# Designing a minibinder for a formylmethanofuran dehydrogenase subunit E domain protein

The target is a formylmethanofuran dehydrogenase subunit E domain-containing protein from unclassified Methanomassiliicoccales.

Target sequence: MTELPDDLRRLADFHGHLGPYVLLGYRMGLVARKYFPKRFYATLFTGTEPPISCLIDGVQFSSCCTLGKGNLAVKEGGRPMVRFYDGIRSLEMSPLETIQKRIDMVSSYEAGEKLSIELHQLSDLELLLVREGGKEGSDRIVKL

Starting binder: MRKRRLQNVVAVPDAKNDEEAKRKAREIVELAKRVLSAQGVDEKDIGAELRERNGNYFVYIYV

Backbone model:
Amino acid sequence: MTELPDDLRRLADFHGHLGPYVLLGYRMGLVARKYFPKRFYATLFTGTEPPISCLIDGVQFSSCCTLGKGNLAVKEGGRPMVRFYDGIRSLEMSPLETIQKRIDMVSSYEAGEKLSIELHQLSDLELLLVREGGKEGSDRIVKL
Amino acid sequence: MRKRRLQNVVAVPDAKNDEEAKRKAREIVELAKRVLSAQGVDEKDIGAELRERNGNYFVYIYV
């Protein structure tokens, strides 16, 4: 398997390998970048123990929230969950339970890489639970 | 008046305008209906809204 999509190759180069938690964090940060027009903050509830903490690297890679810029914090919890906040609105994200169960069955780096490629092909609806909070914004409603 | 609970917020990929976003959002809504119906949710209880924020589009799914 020599043909990772370019974005996954760059993610793997940054992180050192490709696994499901770094993939999830990457996808979560992409959603946040579309949602928040300006600077925002990320709080990870992962703790710092792999493999769940690998979410942190994915979020840093795609969201532009990083420890170095001072807009990312890591809390204990051992959960693959992130909250993004810009002072007004928040998004909380975690994998769907069915996705978590597939990740829990991974028993090797090779299986983790294969699963990550498969997960990346899923839509956000099939991958993530995303919940909005905070004060009501000025969104334009588009009639379907 | 029914009170709906937010189930998910889904970014619409690569939509450049309202027309394209509506088309893609309808596909997202149909997938959401299939997924939620498989979990026992009655399709008539599933609501959706398309919102635009700074050139990006999001589907809000309610039950």
């Amino acid at each position: 398997m020599t043909e990772l999509p370019d974005d996954l190759r760059r993610l793997a180069d940054f992180h050192g390998h490709l696994g499901p938690y770094v993939l999830l964090g990457y996808r979560m940060g992409l959603v946040a970048r579309k949602y928040f027009p300006k600077r925002f903050y990320a709080t990870l509830f992962t703790g710092t123990e792999p493999p769940i903490s690998c979410l942190i690297d994915g979020v840093q890679f795609s969201s532009c929230c990083t420890l170095g810029k001072g807009n990312l914090a890591v809390k204990e919890g051992g959960r693959p969950m992130v909250r993004f906040y810009d002072g007004i609105r928040s998004l909380e994200m975690s994998p769907l339970e069915t996705i978590q169960k597939r990740i829990d069955m991974v028993s090797s780096y090779e299986a983790g890489e294969k699963l990550s490629i498969e997960l990346h092909q899923l839509s956000d609806l099939e991958l993530l639970l995303v919940r909005e909070g905070g004060k009501e914004g000025s969104d334009r409603i588009v009639k379907l | 008046m029914r009170k709906r609970r937010l189930q998910n917020v889904v970014a619409v990929p690569d939509a450049k305008n309202d027309e394209e976003a509506k088309r893609k959002a309808r596909e997202i809504v149909e997938l959401a209906k299939r997924v939620l119906s498989a979990q026992g949710v009655d399709e008539k209880d599933i609501g959706a809204e398309l919102r635009e924020r700074n050139g990006n589009y999001f589907v809000y799914i309610y039950v």

All structures and binding changes below are computed, and none has been measured.

## A32N/E52R/N54D

The binder's A32 rests against target L125, and its N54 against target P37. Binder E52 pairs backbones with target R140 and forms a salt bridge to it. The predicted verdict on this mutant is strongly destabilizing for binding, so the starting design remains the incumbent, the best so far.

R52 keeps the backbone pairing but puts a positive charge beside R140. That reversal is a plausible culprit, though the other substitutions could contribute.

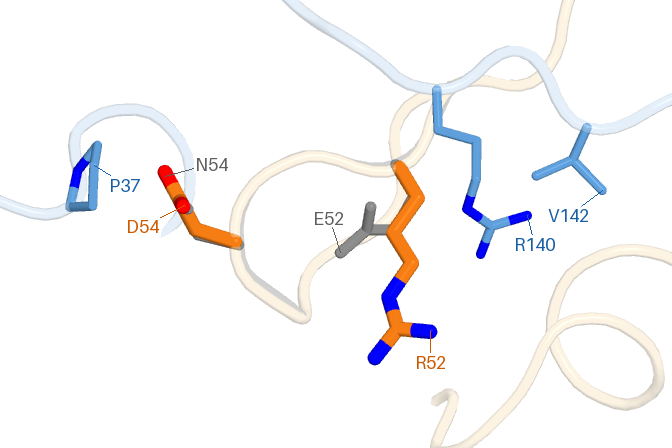
E52R and N54D near target P37, R140 and V142, with old side chains in gray, new ones in orange and target residues in blue. Here and below, any dashes link polar atoms that lie close in one sampled model; the description keeps to bonds found in a majority of the models.

## R53L

Binder R53 lies against target Y35 and forms salt bridges with E132 and D139, but also sits near the target's positive R89. After R53L, the binder is expected to bind about as before, and the incumbent stays.

Leucine touches Y35 and D139. Losing the salt bridges may be offset by removing this side chain's repulsion with R89.

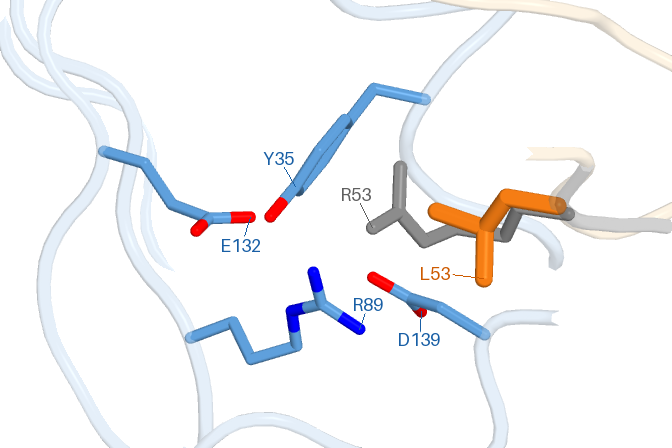
R53L among target Y35, R89, E132 and D139.

## L31F/F58E/Y60W

Binder L31 contacts target L125 and E126, F58 lies against target K34 and Y35, and Y60 hydrogen-bonds to target E132. Predicted affinity declines steeply from the incumbent, and the mutant is dropped.

The model cannot place it reliably, so there are no new contacts to read. Replacing an interface aromatic with a charge while enlarging two other side chains may simply disturb too much.

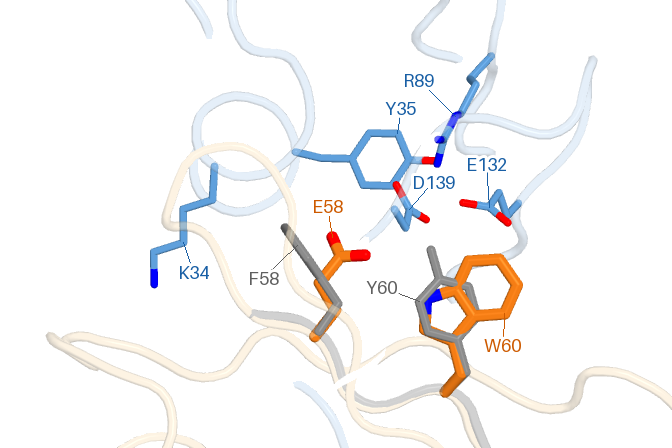
Y60W and F58E laid onto the earlier design's pose, near target K34, Y35 and E132.

## L50Y

Binder L50, on the second strand, pairs backbones with target V142 and touches V142 and L144. The L50Y mutant is predicted to bind on par with the incumbent, and it is not kept.

Tyrosine preserves those contacts. Elsewhere, binder D14 gains a salt bridge to target K34 while binder D18 loses one to target R140, so gains and losses may cancel.

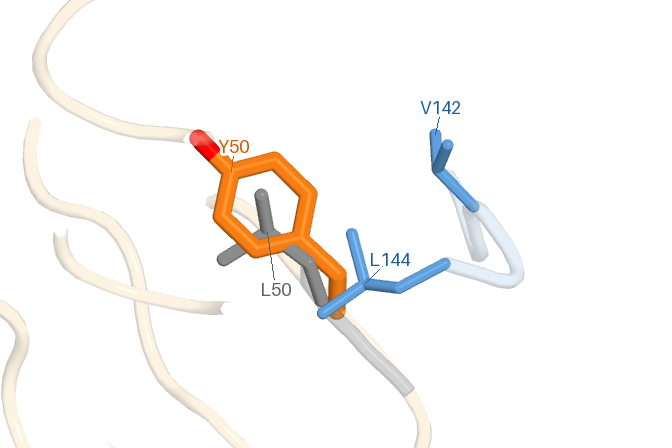
L50Y beside target V142 and L144.

## V9I

Binder V9, on the first strand, meets target V130 through backbone hydrogen bonds and side-chain contact. With V9I, computed binding comes out stronger, and this mutant becomes the incumbent.

Isoleucine retains the pairing and also reaches target E132. It likely helps by covering more surface while keeping the beta-branching that suits a strand.

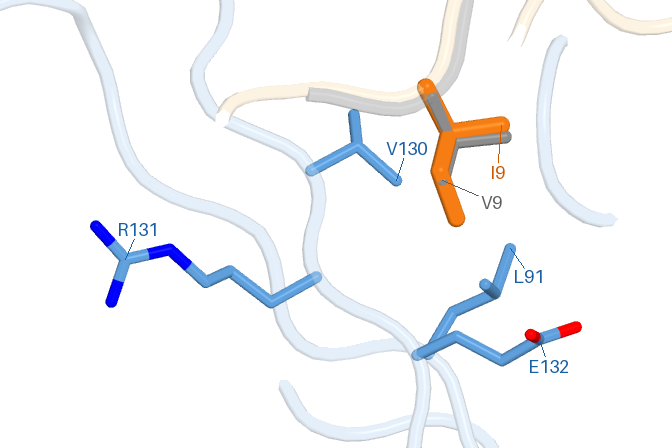
V9I near target L91, V130, R131 and E132.

## R26Y/L31E/Y60L

Binder R26 only grazes target L144, L31 sits against target L125 and E126, and Y60 hydrogen-bonds to target E132. Together, these substitutions are predicted to be highly detrimental, and none is kept.

Y26 makes fuller contact with L144, and E31 hydrogen-bonds to target S123. However, E31 also brings negative charge next to E126, and L60 cannot make the tyrosine's hydrogen bond. Either could outweigh the gains.

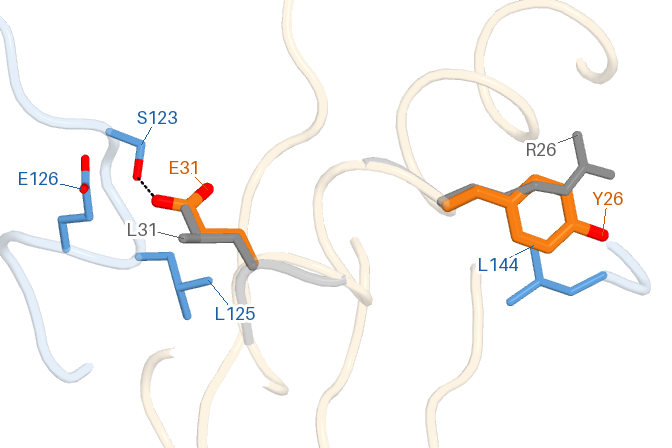
L31E and R26Y with target S123, L125, E126 and L144.

## R26I/L31N/R53E

Here the binder gives up R26, at the fringe of target L144, along with L31 against target L125 and E126, and R53, which bridges to target E132 and D139. The computed effect on binding is severely destabilizing, leaving the incumbent in place.

No trustworthy pose emerges. In the earlier arrangement, E53 would face two acidic residues and N31 would offer L125 a polar neighbor, but these explanations are conjecture.

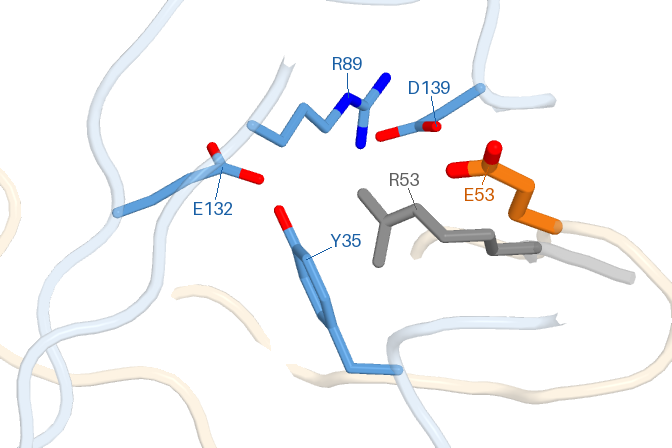
R53E laid onto the earlier design's pose, among target Y35, R89, E132 and D139.

## K22R

Binder K22, on the helix, touches target V142. After K22R, the model suggests essentially unchanged binding, so lysine stays.

Arginine extends to target K143 and L144 and hydrogen-bonds to the K143 backbone. The added contacts do not explain the flat result.

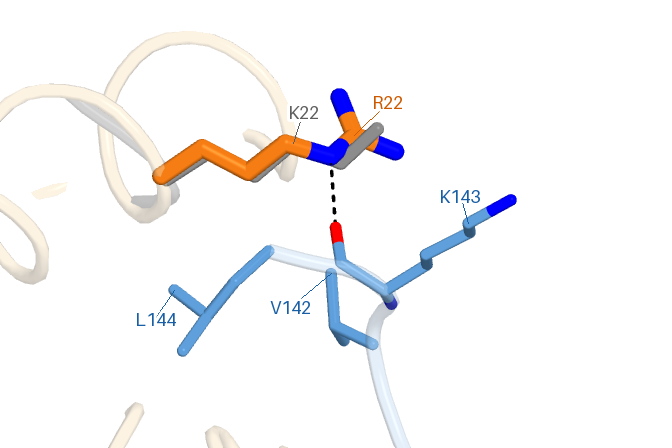
K22R alongside target V142, K143 and L144.

## Q7I

Binder Q7 has only glancing contact with target L129. Predicted affinity for Q7I shows no real departure from the incumbent, which is retained.

Isoleucine is just as peripheral, so its hydrophobic surface probably finds little to cover.

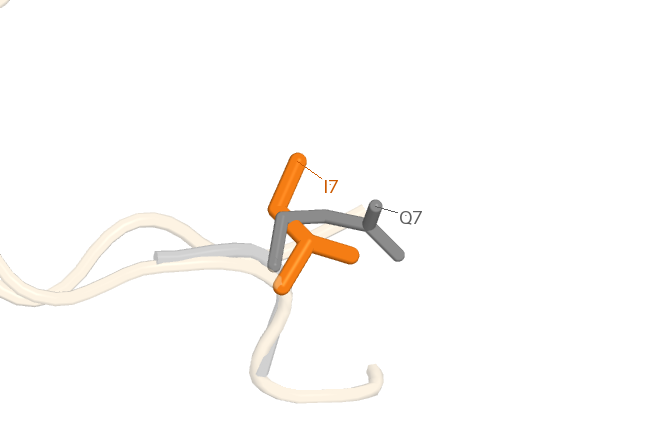
Q7I, with no target residue close enough to be drawn.

## N8D/I9L/E52K

Binder N8 hydrogen-bonds to the backbone of target L128 and V130, I9 contacts target V130 and E132, and E52 bridges to target R140. This mutant is predicted to bind more weakly than the incumbent, and it is set aside.

L9 keeps the isoleucine's contacts. D8 loses the bond to L128, plausibly because aspartate lacks the amide donor, and K52 faces R140 with like charge. The binder's R51 also loses its salt bridge to target D139. The blame cannot be apportioned.

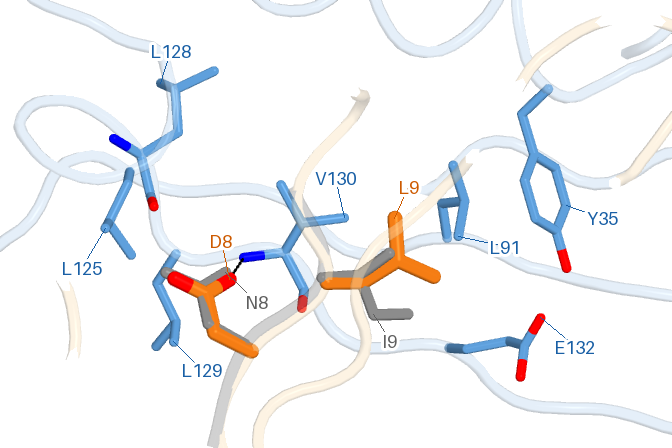
I9L and N8D near target L128, L129, V130 and E132.

## F58V

Binder F58, on the third strand, covers the target's helical residues K34 and Y35. With F58V, modelled binding comes out much weaker, so phenylalanine stays.

Valine touches Y35 but no longer reaches K34, and the binder also loses contacts at A32 and N54. As this is a single substitution, it is good evidence that the site favors a large side chain, probably an aromatic one.

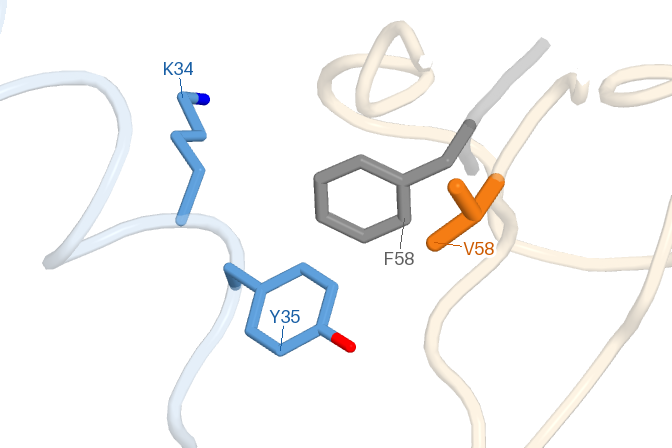
F58V against target K34 and Y35.

## A32M

The binder's small A32 sits against target L125. A32M is predicted to be detrimental to binding and is not adopted.

Methionine touches the same leucine and gains no new partner. The contacts show no clear cause, but limited room would fit both this result and the earlier mutant containing A32N.

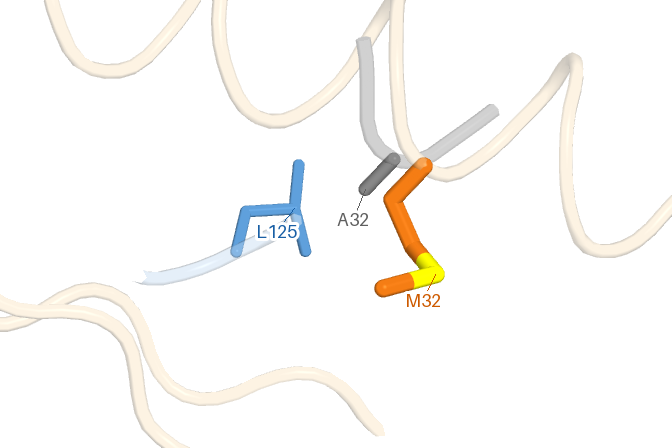
A32M next to target L125.

## E49R

Binder E49 lies against target I141. The computed verdict on E49R is neutral for binding, and the incumbent is unchanged.

Arginine keeps that contact. It probably depends on the side chain's aliphatic stem, making the terminal charge unimportant.

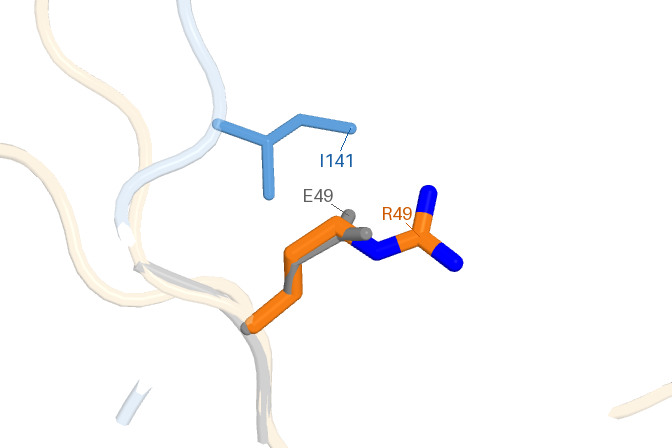
E49R next to target I141.

## A11L/K22R/F58W

Binder A11 just brushes target K34 and D124, K22 touches target V142, and F58 covers target K34 and Y35. After these substitutions, the binder is expected to bind tighter, and all three enter the new incumbent.

W58 extends to target V31, L11 settles against K34, and R22 hydrogen-bonds to the backbone of target K143. Binder I9 now meets Y35 too. Since K22R alone was neutral, fuller coverage of the target helix is the likelier explanation, though A11L and F58W cannot be separated.

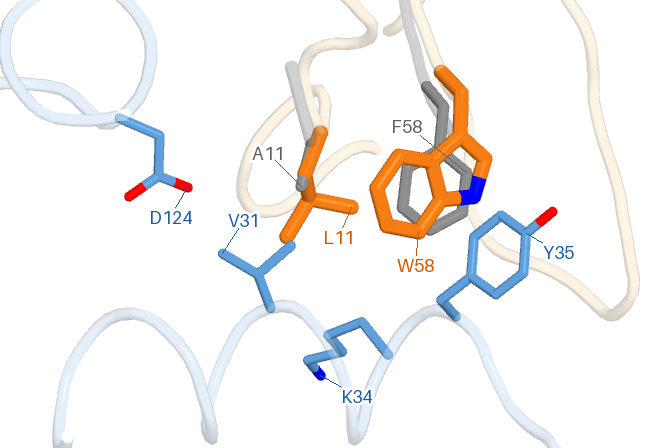
F58W and A11L near target V31, K34, Y35 and D124.

## L11D/R26F/N54V

Binder L11 contacts target K34, while R26 and N54 only skim target L144 and P37, respectively. Predicted affinity falls far below the incumbent's, and the mutant is discarded.

D11 forms a salt bridge with K34, F26 and V54 make fuller contact with their neighbors, and binder I9 loses touch with target E132. These contacts hardly explain so large a drop. One possibility is that aspartate, a poor strand former, unsettles the first strand.

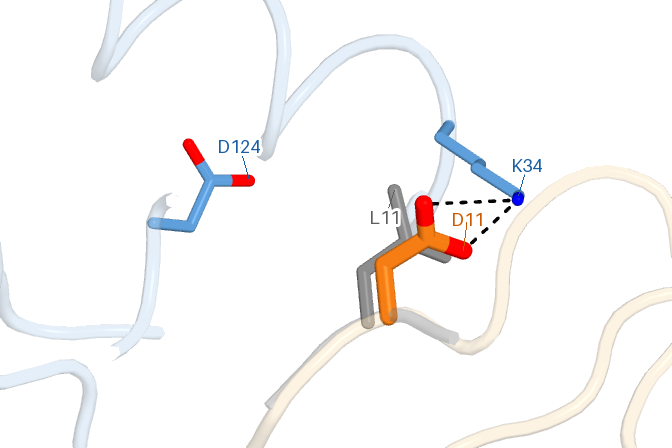
L11D near target K34 and D124.

## I61K

Binder I61, on the third strand, makes marginal contact with target L125. The I61K mutant is expected to show weaker binding than the incumbent, so isoleucine stays.

Lysine is equally marginal, but contacts shift along the first strand, where binder N8 loses its hold on target L129 and V130. The effect may be indirect, through the binder's own packing.

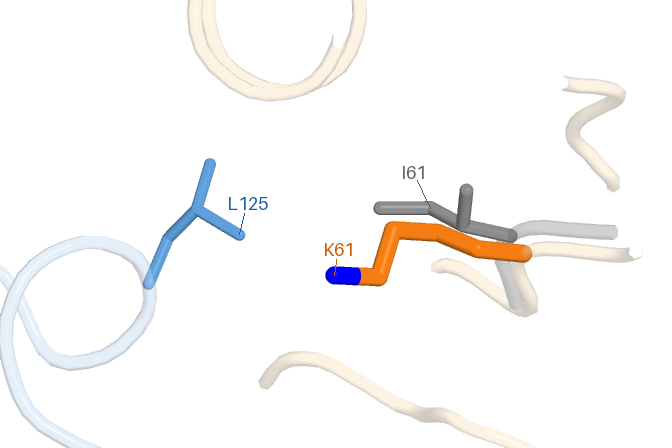
I61K near target L125.

## A48V/R51E/R53H

Binder A48 is barely within reach of target L144. R51 forms salt bridges with target E136 and D139, and R53 bridges to D139 while touching target Y35 and R89. With these substitutions, computed binding comes out weaker, and the incumbent holds.

V48 remains peripheral, and H53 hydrogen-bonds to D139. E51 finds target K135 but brings like charge near D139. Since R53L was tolerated, the reversal at 51 is the stronger suspect, although it is not tested alone.

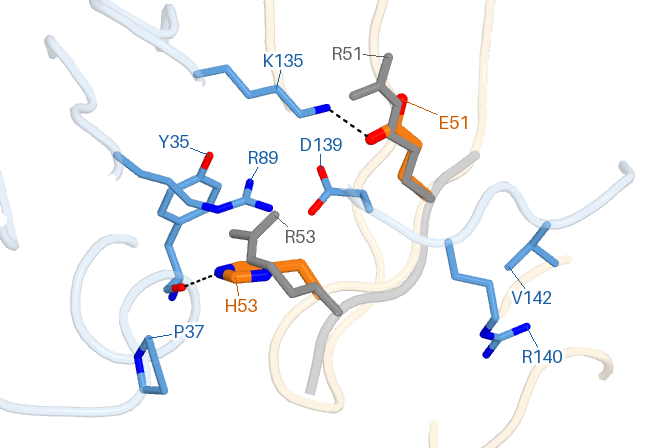
R53H and R51E near target Y35, R89, K135 and D139.

## V35M

The binder's V35, on its helix, has no consistent target contact. V35M is predicted to be beneficial for binding and is carried forward.

Methionine reaches target L125 and E126, joining the patch formed by binder L31 and A32. Its longer, flexible side chain likely spans a gap that valine cannot.

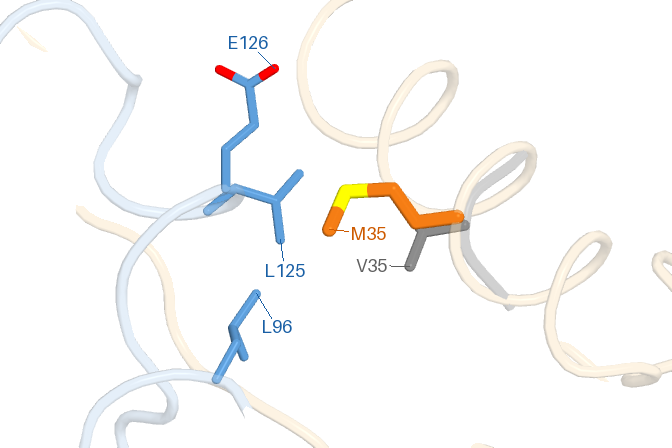
V35M near target L96, L125 and E126.

## The final design and what the target favors

The best design overall is V9I/A11L/K22R/V35M/F58W. It has a confidently modelled interface and is predicted to bind far better than the start.

Final binder: MRKRRLQNIVLVPDAKNDEEARRKAREIVELAKRMLSAQGVDEKDIGAELRERNGNYWVYIYV

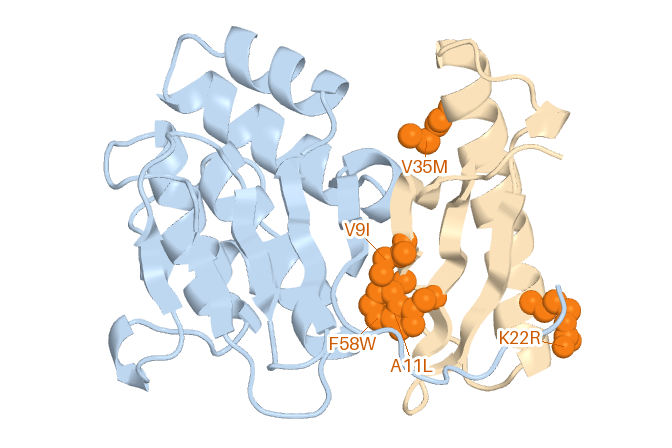
The final complex, with the target in pale blue, the binder in pale orange and the side chains that differ from the start as orange spheres.

The predictions favor keeping the backbone pairing of binder I9 with target V130, and of binder L50 and E52 with target V142 and R140. Around that framework, they favor filling hydrophobic contacts. That means isoleucine at binder position 9, and a large aromatic at 58, perhaps aided by leucine at 11, over target V31, K34 and Y35. Target L125 appears best served by binder L31, a small residue at 32 and methionine at 35.

On the polar side, the predictions favor an acid at binder position 52 facing target R140, a base at 51 facing target D139, and the hydrogen bonds of binder N8 and Y60, although this evidence comes from combined substitutions. Binder Q7I, K22R, E49R, L50Y and R53L each make little predicted difference.

The changes to avoid, by these predictions, are shrinking binder position 58, enlarging 32, putting lysine at 61, and probably reversing the charges at 51 and 52. Every mutant that replaces R26 or L31 also fares much worse in the model, though neither position is varied alone.